The target is the antitoxin VbhA domain-containing protein from the Rhizobium/Agrobacterium group, possibly one domain of it: MSTDPETRRSIAQRALDRSITRGIPLKDDEAFMALLEQWIAGEIPMRVMRERYFSAVAQRIRDIADR

The starting binder is a 121-residue nanobody: QVQLVESGGGMVQPGGSLRLSCAASGFTFDYLADSWVRRAPGKGPEWVSTIMRDGDITSYADSVKGRFTISRDNAKNTLYLQMNSLKPEDTALYYCARVTYTESGRLRIHWGQGTQVTVSS

The site is mostly helical. The target's F54 meets the binder's CDR2, its I61 and I64 meet CDR3, and its R50 forms salt bridges with binder D54 and D56. Nearby, the target stretch from I24 to D29 receives binder Y101. Numbering runs sequentially along each chain, without an antibody scheme. All structures here are computed, so every binding effect is a prediction rather than a measurement. Each variant is built on the best design so far, called the reference, and compared with it.

How does the M52R variant bind compared with the reference? It is predicted to bind more weakly. In CDR2, methionine lies against target F54, whereas the arginine variant has no reliable placement on the target. A charged group is plausibly a poor replacement for a nonpolar one beside that ring.

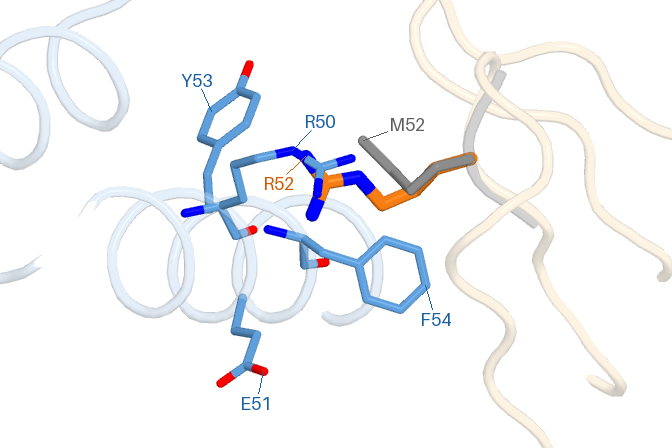
M52R overlaid on the reference pose near target R50, E51, Y53 and F54, with the old side chain gray, the new one orange and target residues blue. Each close-up shows one of several predicted models, with close polar atoms joined by dashes; the discussion ignores those that don't recur across predictions.

Before we order D56N/V99F, does it hurt binding? Yes, predicted binding suffers. Asparagine removes the CDR2 charge that pairs with target R50, and phenylalanine enlarges a CDR3 residue already resting on target I61. Lost attraction or crowding could be responsible, but the new complex is too uncertain to tell.

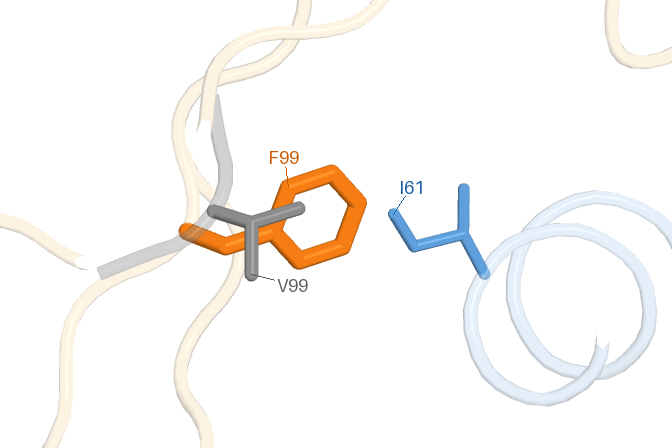
V99F beside target I61.

If we introduce Y101N/T102W/E103L/G105H, should we expect improvement? No, expect a decline. Of these CDR3 residues, only Y101 is well engaged, touching target I24, P25 and L26 and hydrogen-bonding to target D29 and Y53. Losing its ring is a reasonable suspect, though the variant yields no dependable structure to check.

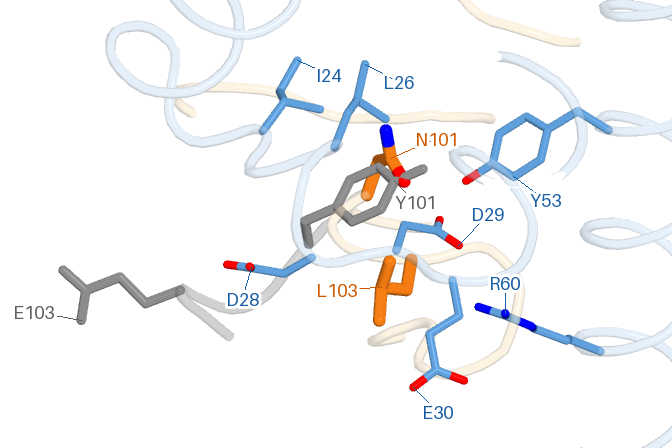
Y101N/E103L overlaid on the reference pose, with target I24, L26, D28, D29, E30, Y53 and R60.

Is D30Y/S35V/I57K/Y101R bad news for binding? Yes, the prediction is weaker binding. In CDR1, D30 and S35 contact target I24 and I61 respectively, while binder I57 covers target R50 and F54. The new contacts are unclear, but positive charges at binder positions 57 and 101 may sit badly on partly nonpolar surfaces.

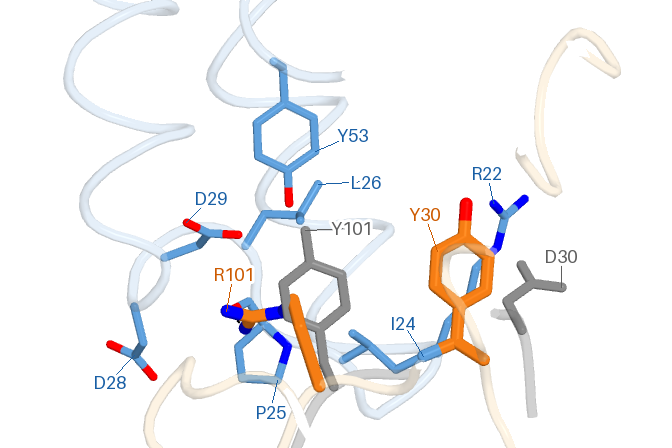
Y101R/D30Y among target R22, I24, P25, L26, D28, D29 and Y53.

Would I57L/I109L strengthen the grip? Yes, modelled binding strengthens, and this becomes the reference. Binder L57 keeps target F54 but leaves R50, and binder L109 stays on target I64. The backbone of framework W47 gains a hydrogen bond to target D66, while binder L32 loses target Y53. Moving a side-chain branch may improve the fit while preserving hydrophobicity, though neither substitution is tested alone.

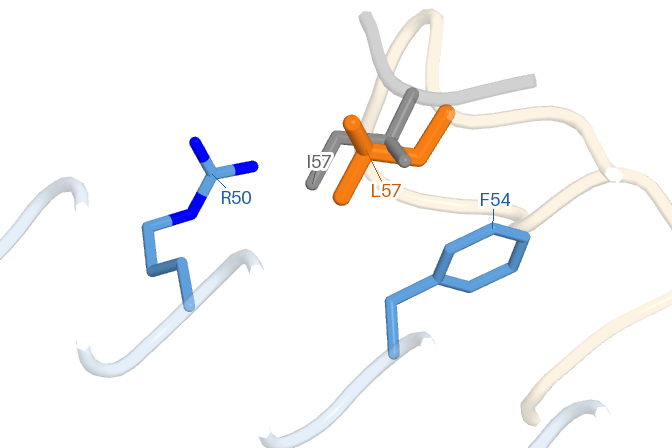
I57L beside target R50 and F54.

Is the D30G variant worse at binding than the reference? No, it is predicted to be better, and it is carried forward. In the reference, this CDR1 aspartate touches target I24 and forms a salt bridge with target R22. Glycine gives up both for a hydrogen bond between its backbone and that of R22. Its small size and flexibility probably let the main chains approach.

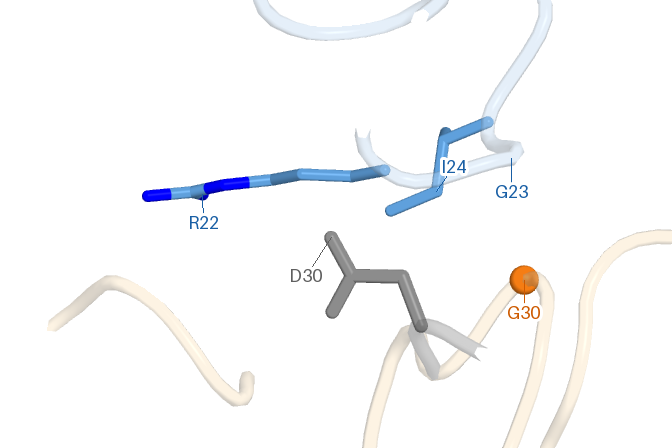
D30G near target R22, G23 and I24, with the old binder overlaid on the new pose.

How does A33K/D54F/L57V/Y101A compare with the reference? It is predicted to bind far more weakly. It removes binder D54's salt bridge, now with target R22, shortens the residue on target F54, and deletes the tyrosine that contacts target I24, P25 and D29. It also puts lysine near target I61. With no trustworthy bound structure, we cannot divide the blame.

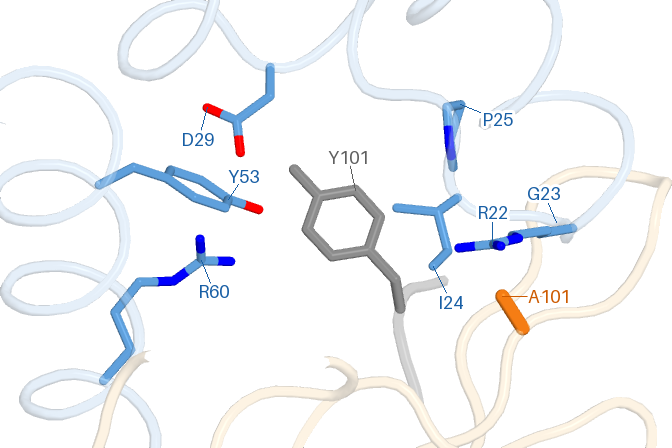
Y101A overlaid on the reference pose, with target R22, G23, I24, P25, D29, Y53 and R60.

Before F29M/S35K/T58D/S59M goes on the order sheet, does it hurt? Yes, computed binding suffers badly. In the reference, binder F29 rests on target G23, binder S35 grazes target I61, and binder T58 and S59 border target F54. The variant's placement is unresolved, but new charges beside those hydrophobic residues could be costly to shield from water.

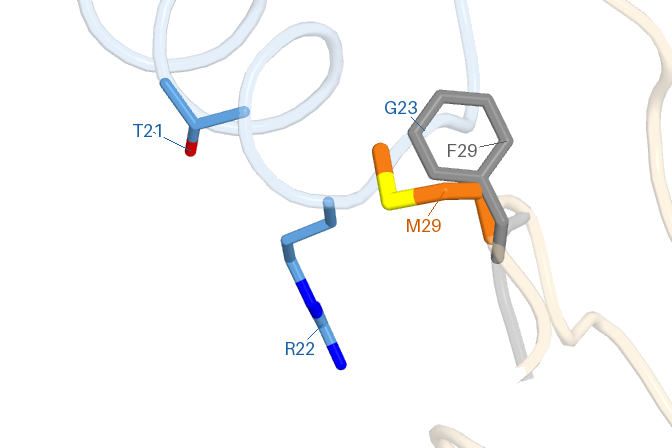
F29M near target T21, R22 and G23.

Should we expect D54S/S59P to improve the binder? No, expect no meaningful change, so the reference stays. In CDR2, serine gives up the salt bridge to target R22, and proline leaves target F54 and only brushes A58. Meanwhile binder M52 gains target V57 and A58, and binder D56 reaches target F54, which may offset the losses.

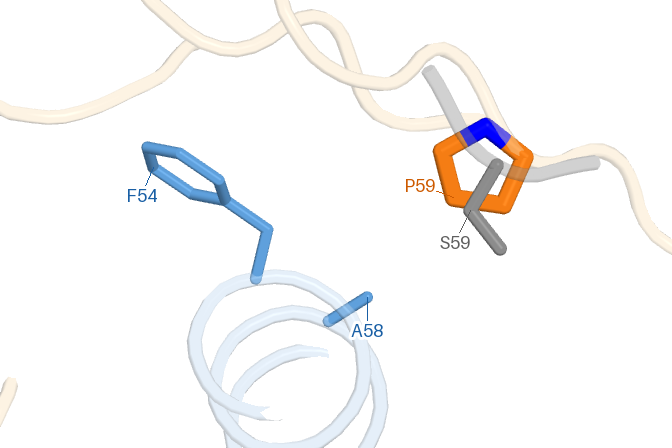
S59P beside target F54 and A58.

May I ask whether G30E/L57I is bad news? Yes, predicted binding declines. Glutamate restores a salt bridge with target R22 and contact with target I24 in place of the backbone hydrogen bond, and binder F29 loses target G23. Isoleucine keeps target F54 but loses R50. Since D30G helps by itself, giving up that glycine probably contributes.

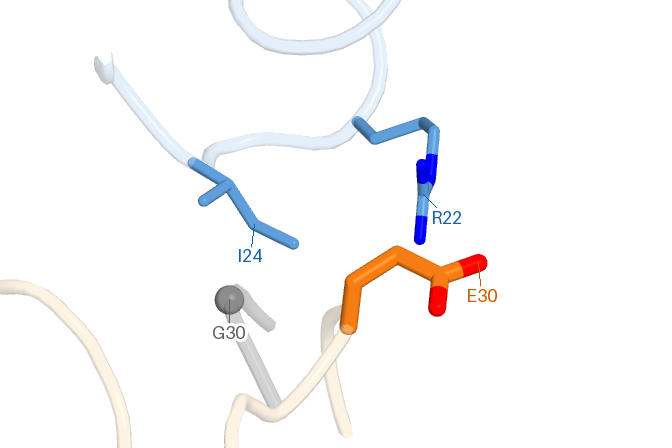
G30E near target R22 and I24, with the old binder overlaid on the new pose.

Would Y101I/L109V tighten the grip? No, the modelled grip weakens. Isoleucine touches target P25 and D29 but loses I24 and the hydrogen bond to D29. The shorter valine reaches target I64 but no longer A65. Binder W47 loses its bond to target D66, and binder G30 switches its backbone bond from target R22 to G23. Either substitution could cause the decline.

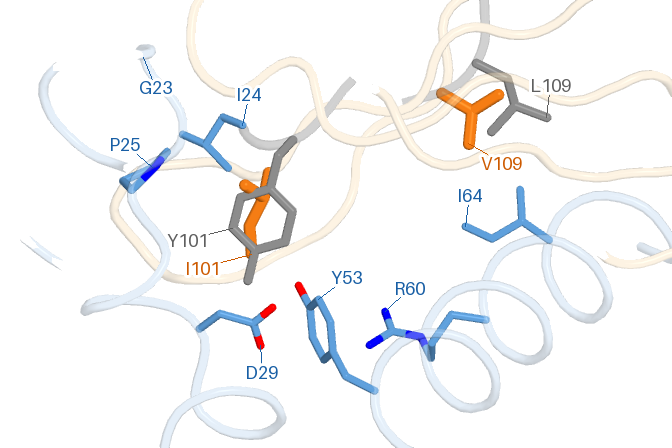
Y101I/L109V with target G23, I24, P25, D29, Y53, R60 and I64.

Is T50L/G55Y/Y101K/R106E worse than the reference? Yes, it is predicted to be far worse. In CDR2, leucine packs against target F54, A58 and I61, and tyrosine reaches target R50. Lysine forms a salt bridge with target D29 but abandons I24 and P25, and binder position 106 loses its faint contact with target R60. The backbone hydrogen bonds of binder G30 and W47 also vanish. The new contacts apparently cannot repay these losses.

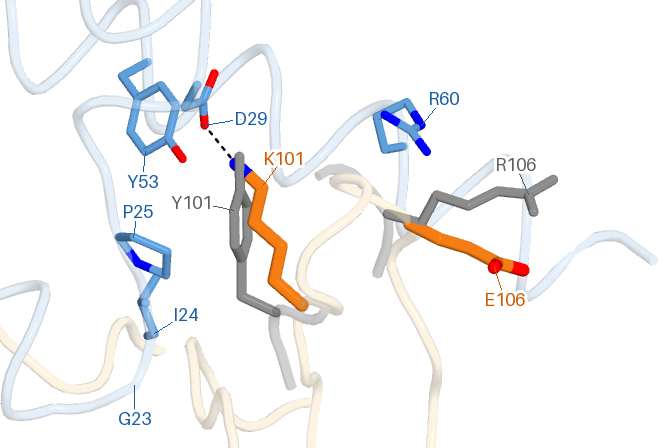
Y101K/R106E with target G23, I24, P25, D29, Y53 and R60.

How does the Y31H/R53A variant bind? By prediction, much as the reference does, and it is not adopted. In CDR1, histidine skims target I24, as tyrosine does. In CDR2, alanine removes a positive charge near target R22 and makes no lasting contact. Relieving that repulsion brings no evident gain in this pairing.

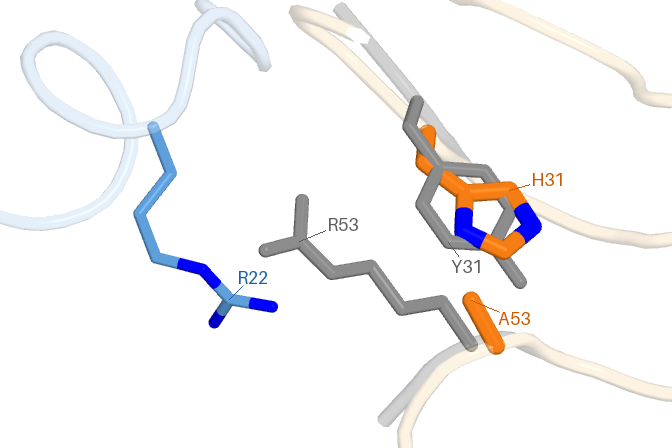
Y31H/R53A near target R22.

Before we order S35Y/L57W, does it hurt binding? Yes, the predicted loss is large. Binder S35 lies at the edge of target I61, and binder L57 fits against target R50 and F54. Two bulky rings may overfill these spaces, although no convincing complex emerges to show it.

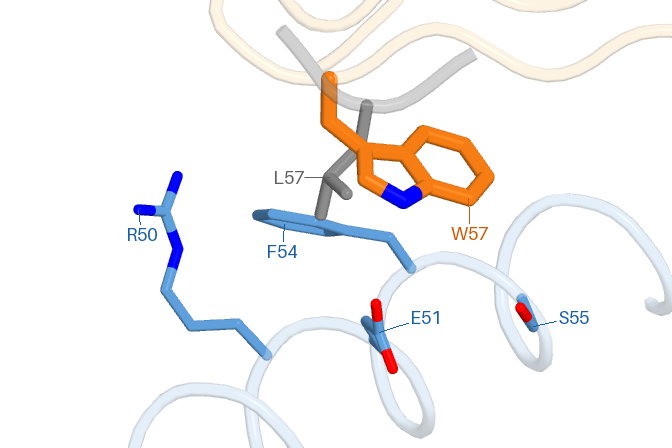
L57W with target R50, E51, F54 and S55.

If we introduce F29S/G30S/R53W/S104G, should binding improve? No, expect it to decline. Binder S29 loses target G23, while binder S30 hydrogen-bonds to the target's R22 backbone and touches its I24. Tryptophan lies against R22, binder G104 brushes target D28, and binder D54 gains a salt bridge with target R50. Losing the CDR1 ring and glycine may outweigh these additions.

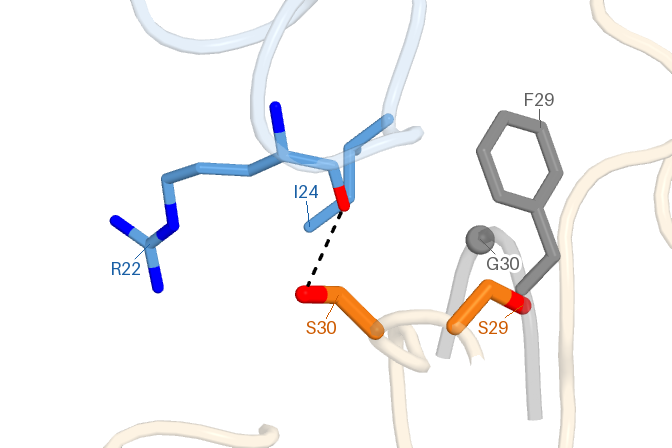
G30S/F29S near target R22 and I24, with the old binder overlaid on the new pose.

Is G105P/L109G bad news for the binder? Yes, it is computed to bind less well. Proline preserves the CDR3 backbone hydrogen bond to target R60. Glycine at 109, however, leaves target I64 and A65, and binder W47 loses its bond to target D66. The missing leucine is the likelier cause.

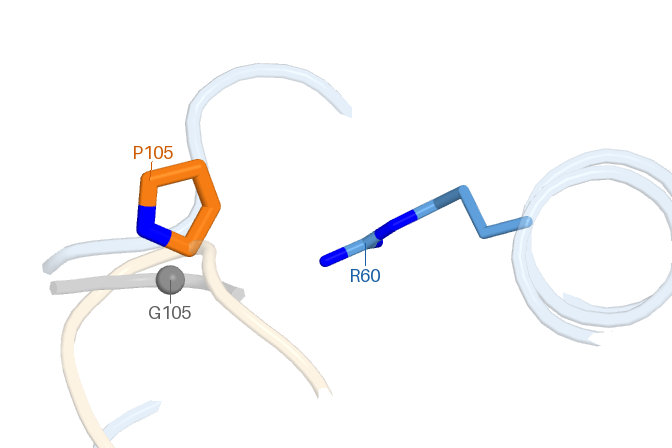
G105P beside target R60.

Would S104G/G105E strengthen binding? Yes, it is predicted to, and this becomes the reference. Binder position 104 has no steady contact before or after. Glutamate keeps the backbone bond to target R60, lies against target D29 and hydrogen-bonds to the backbone of target E30. These contacts, or added loop flexibility, may outweigh the repulsion from D29.

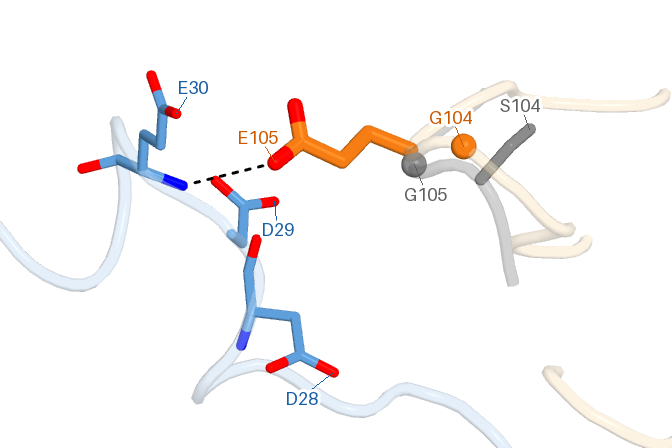
G105E/S104G with target D28, D29 and E30.

Is G55S/Y101L/E103R/E105G worse at binding than the reference? No, it is predicted to be better, and it is kept. Leucine gives up target I24 and the hydrogen bond to D29, but fits against target P25, L26 and D29. Arginine lightly touches target P25 and the acidic D28, while glycine removes the negative charge near D29 and keeps the bond to target R60. Binder S55 makes no steady contact. Binder F29 and G30 shift from target R22 to P25 and G23 respectively, and binder L32 gains target V57. Better packing and charge matching may both contribute.

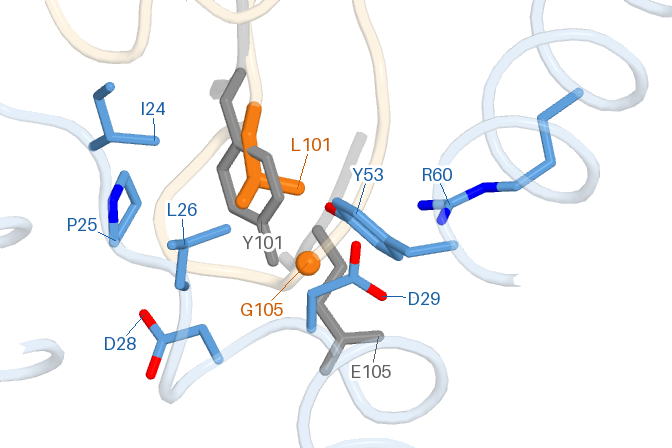
Y101L/E105G with target I24, P25, L26, D28, D29, Y53 and R60.

That variant is the best overall and is predicted to bind far better than the start. It carries D30G/G55S/I57L/Y101L/E103R/S104G/I109L: QVQLVESGGGMVQPGGSLRLSCAASGFTFGYLADSWVRRAPGKGPEWVSTIMRDSDLTSYADSVKGRFTISRDNAKNTLYLQMNSLKPEDTALYYCARVTLTRGGRLRLHWGQGTQVTVSS

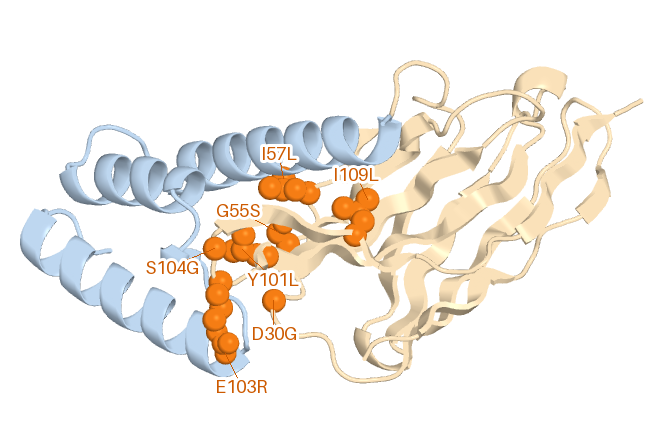
The final complex, with the target pale blue, the binder pale orange and side chains that differ from the start as orange spheres.

What, then, does this target want? The predictions favor uncharged side chains of modest size along its helix: binder M52, L57 and S59 around target F54, binder T50 and V99 on target I61, binder L107 on target R60, and binder L109 on target I64. Framework V37 and W47 extend the interface to target R62, A65 and D66.

At the target's loop, they favor binder F29 beside a glycine at 30, which allows backbone pairing. That glycine is the only gain traced to a single substitution. Binder position 101 appears to need a well-shaped hydrophobic surface: tyrosine and leucine occur in favored designs, while isoleucine, alanine and polar or charged replacements occur only in weaker combinations. Binder D54 pairs with target R22, though that bridge seems dispensable when other contacts compensate.

The predictions disfavor arginine at binder position 52 and, with less certainty because substitutions come together, larger residues at 35, charge or great bulk at 57, and shorter side chains at 109. Avoid trading close packing or backbone hydrogen bonds for an extra salt bridge.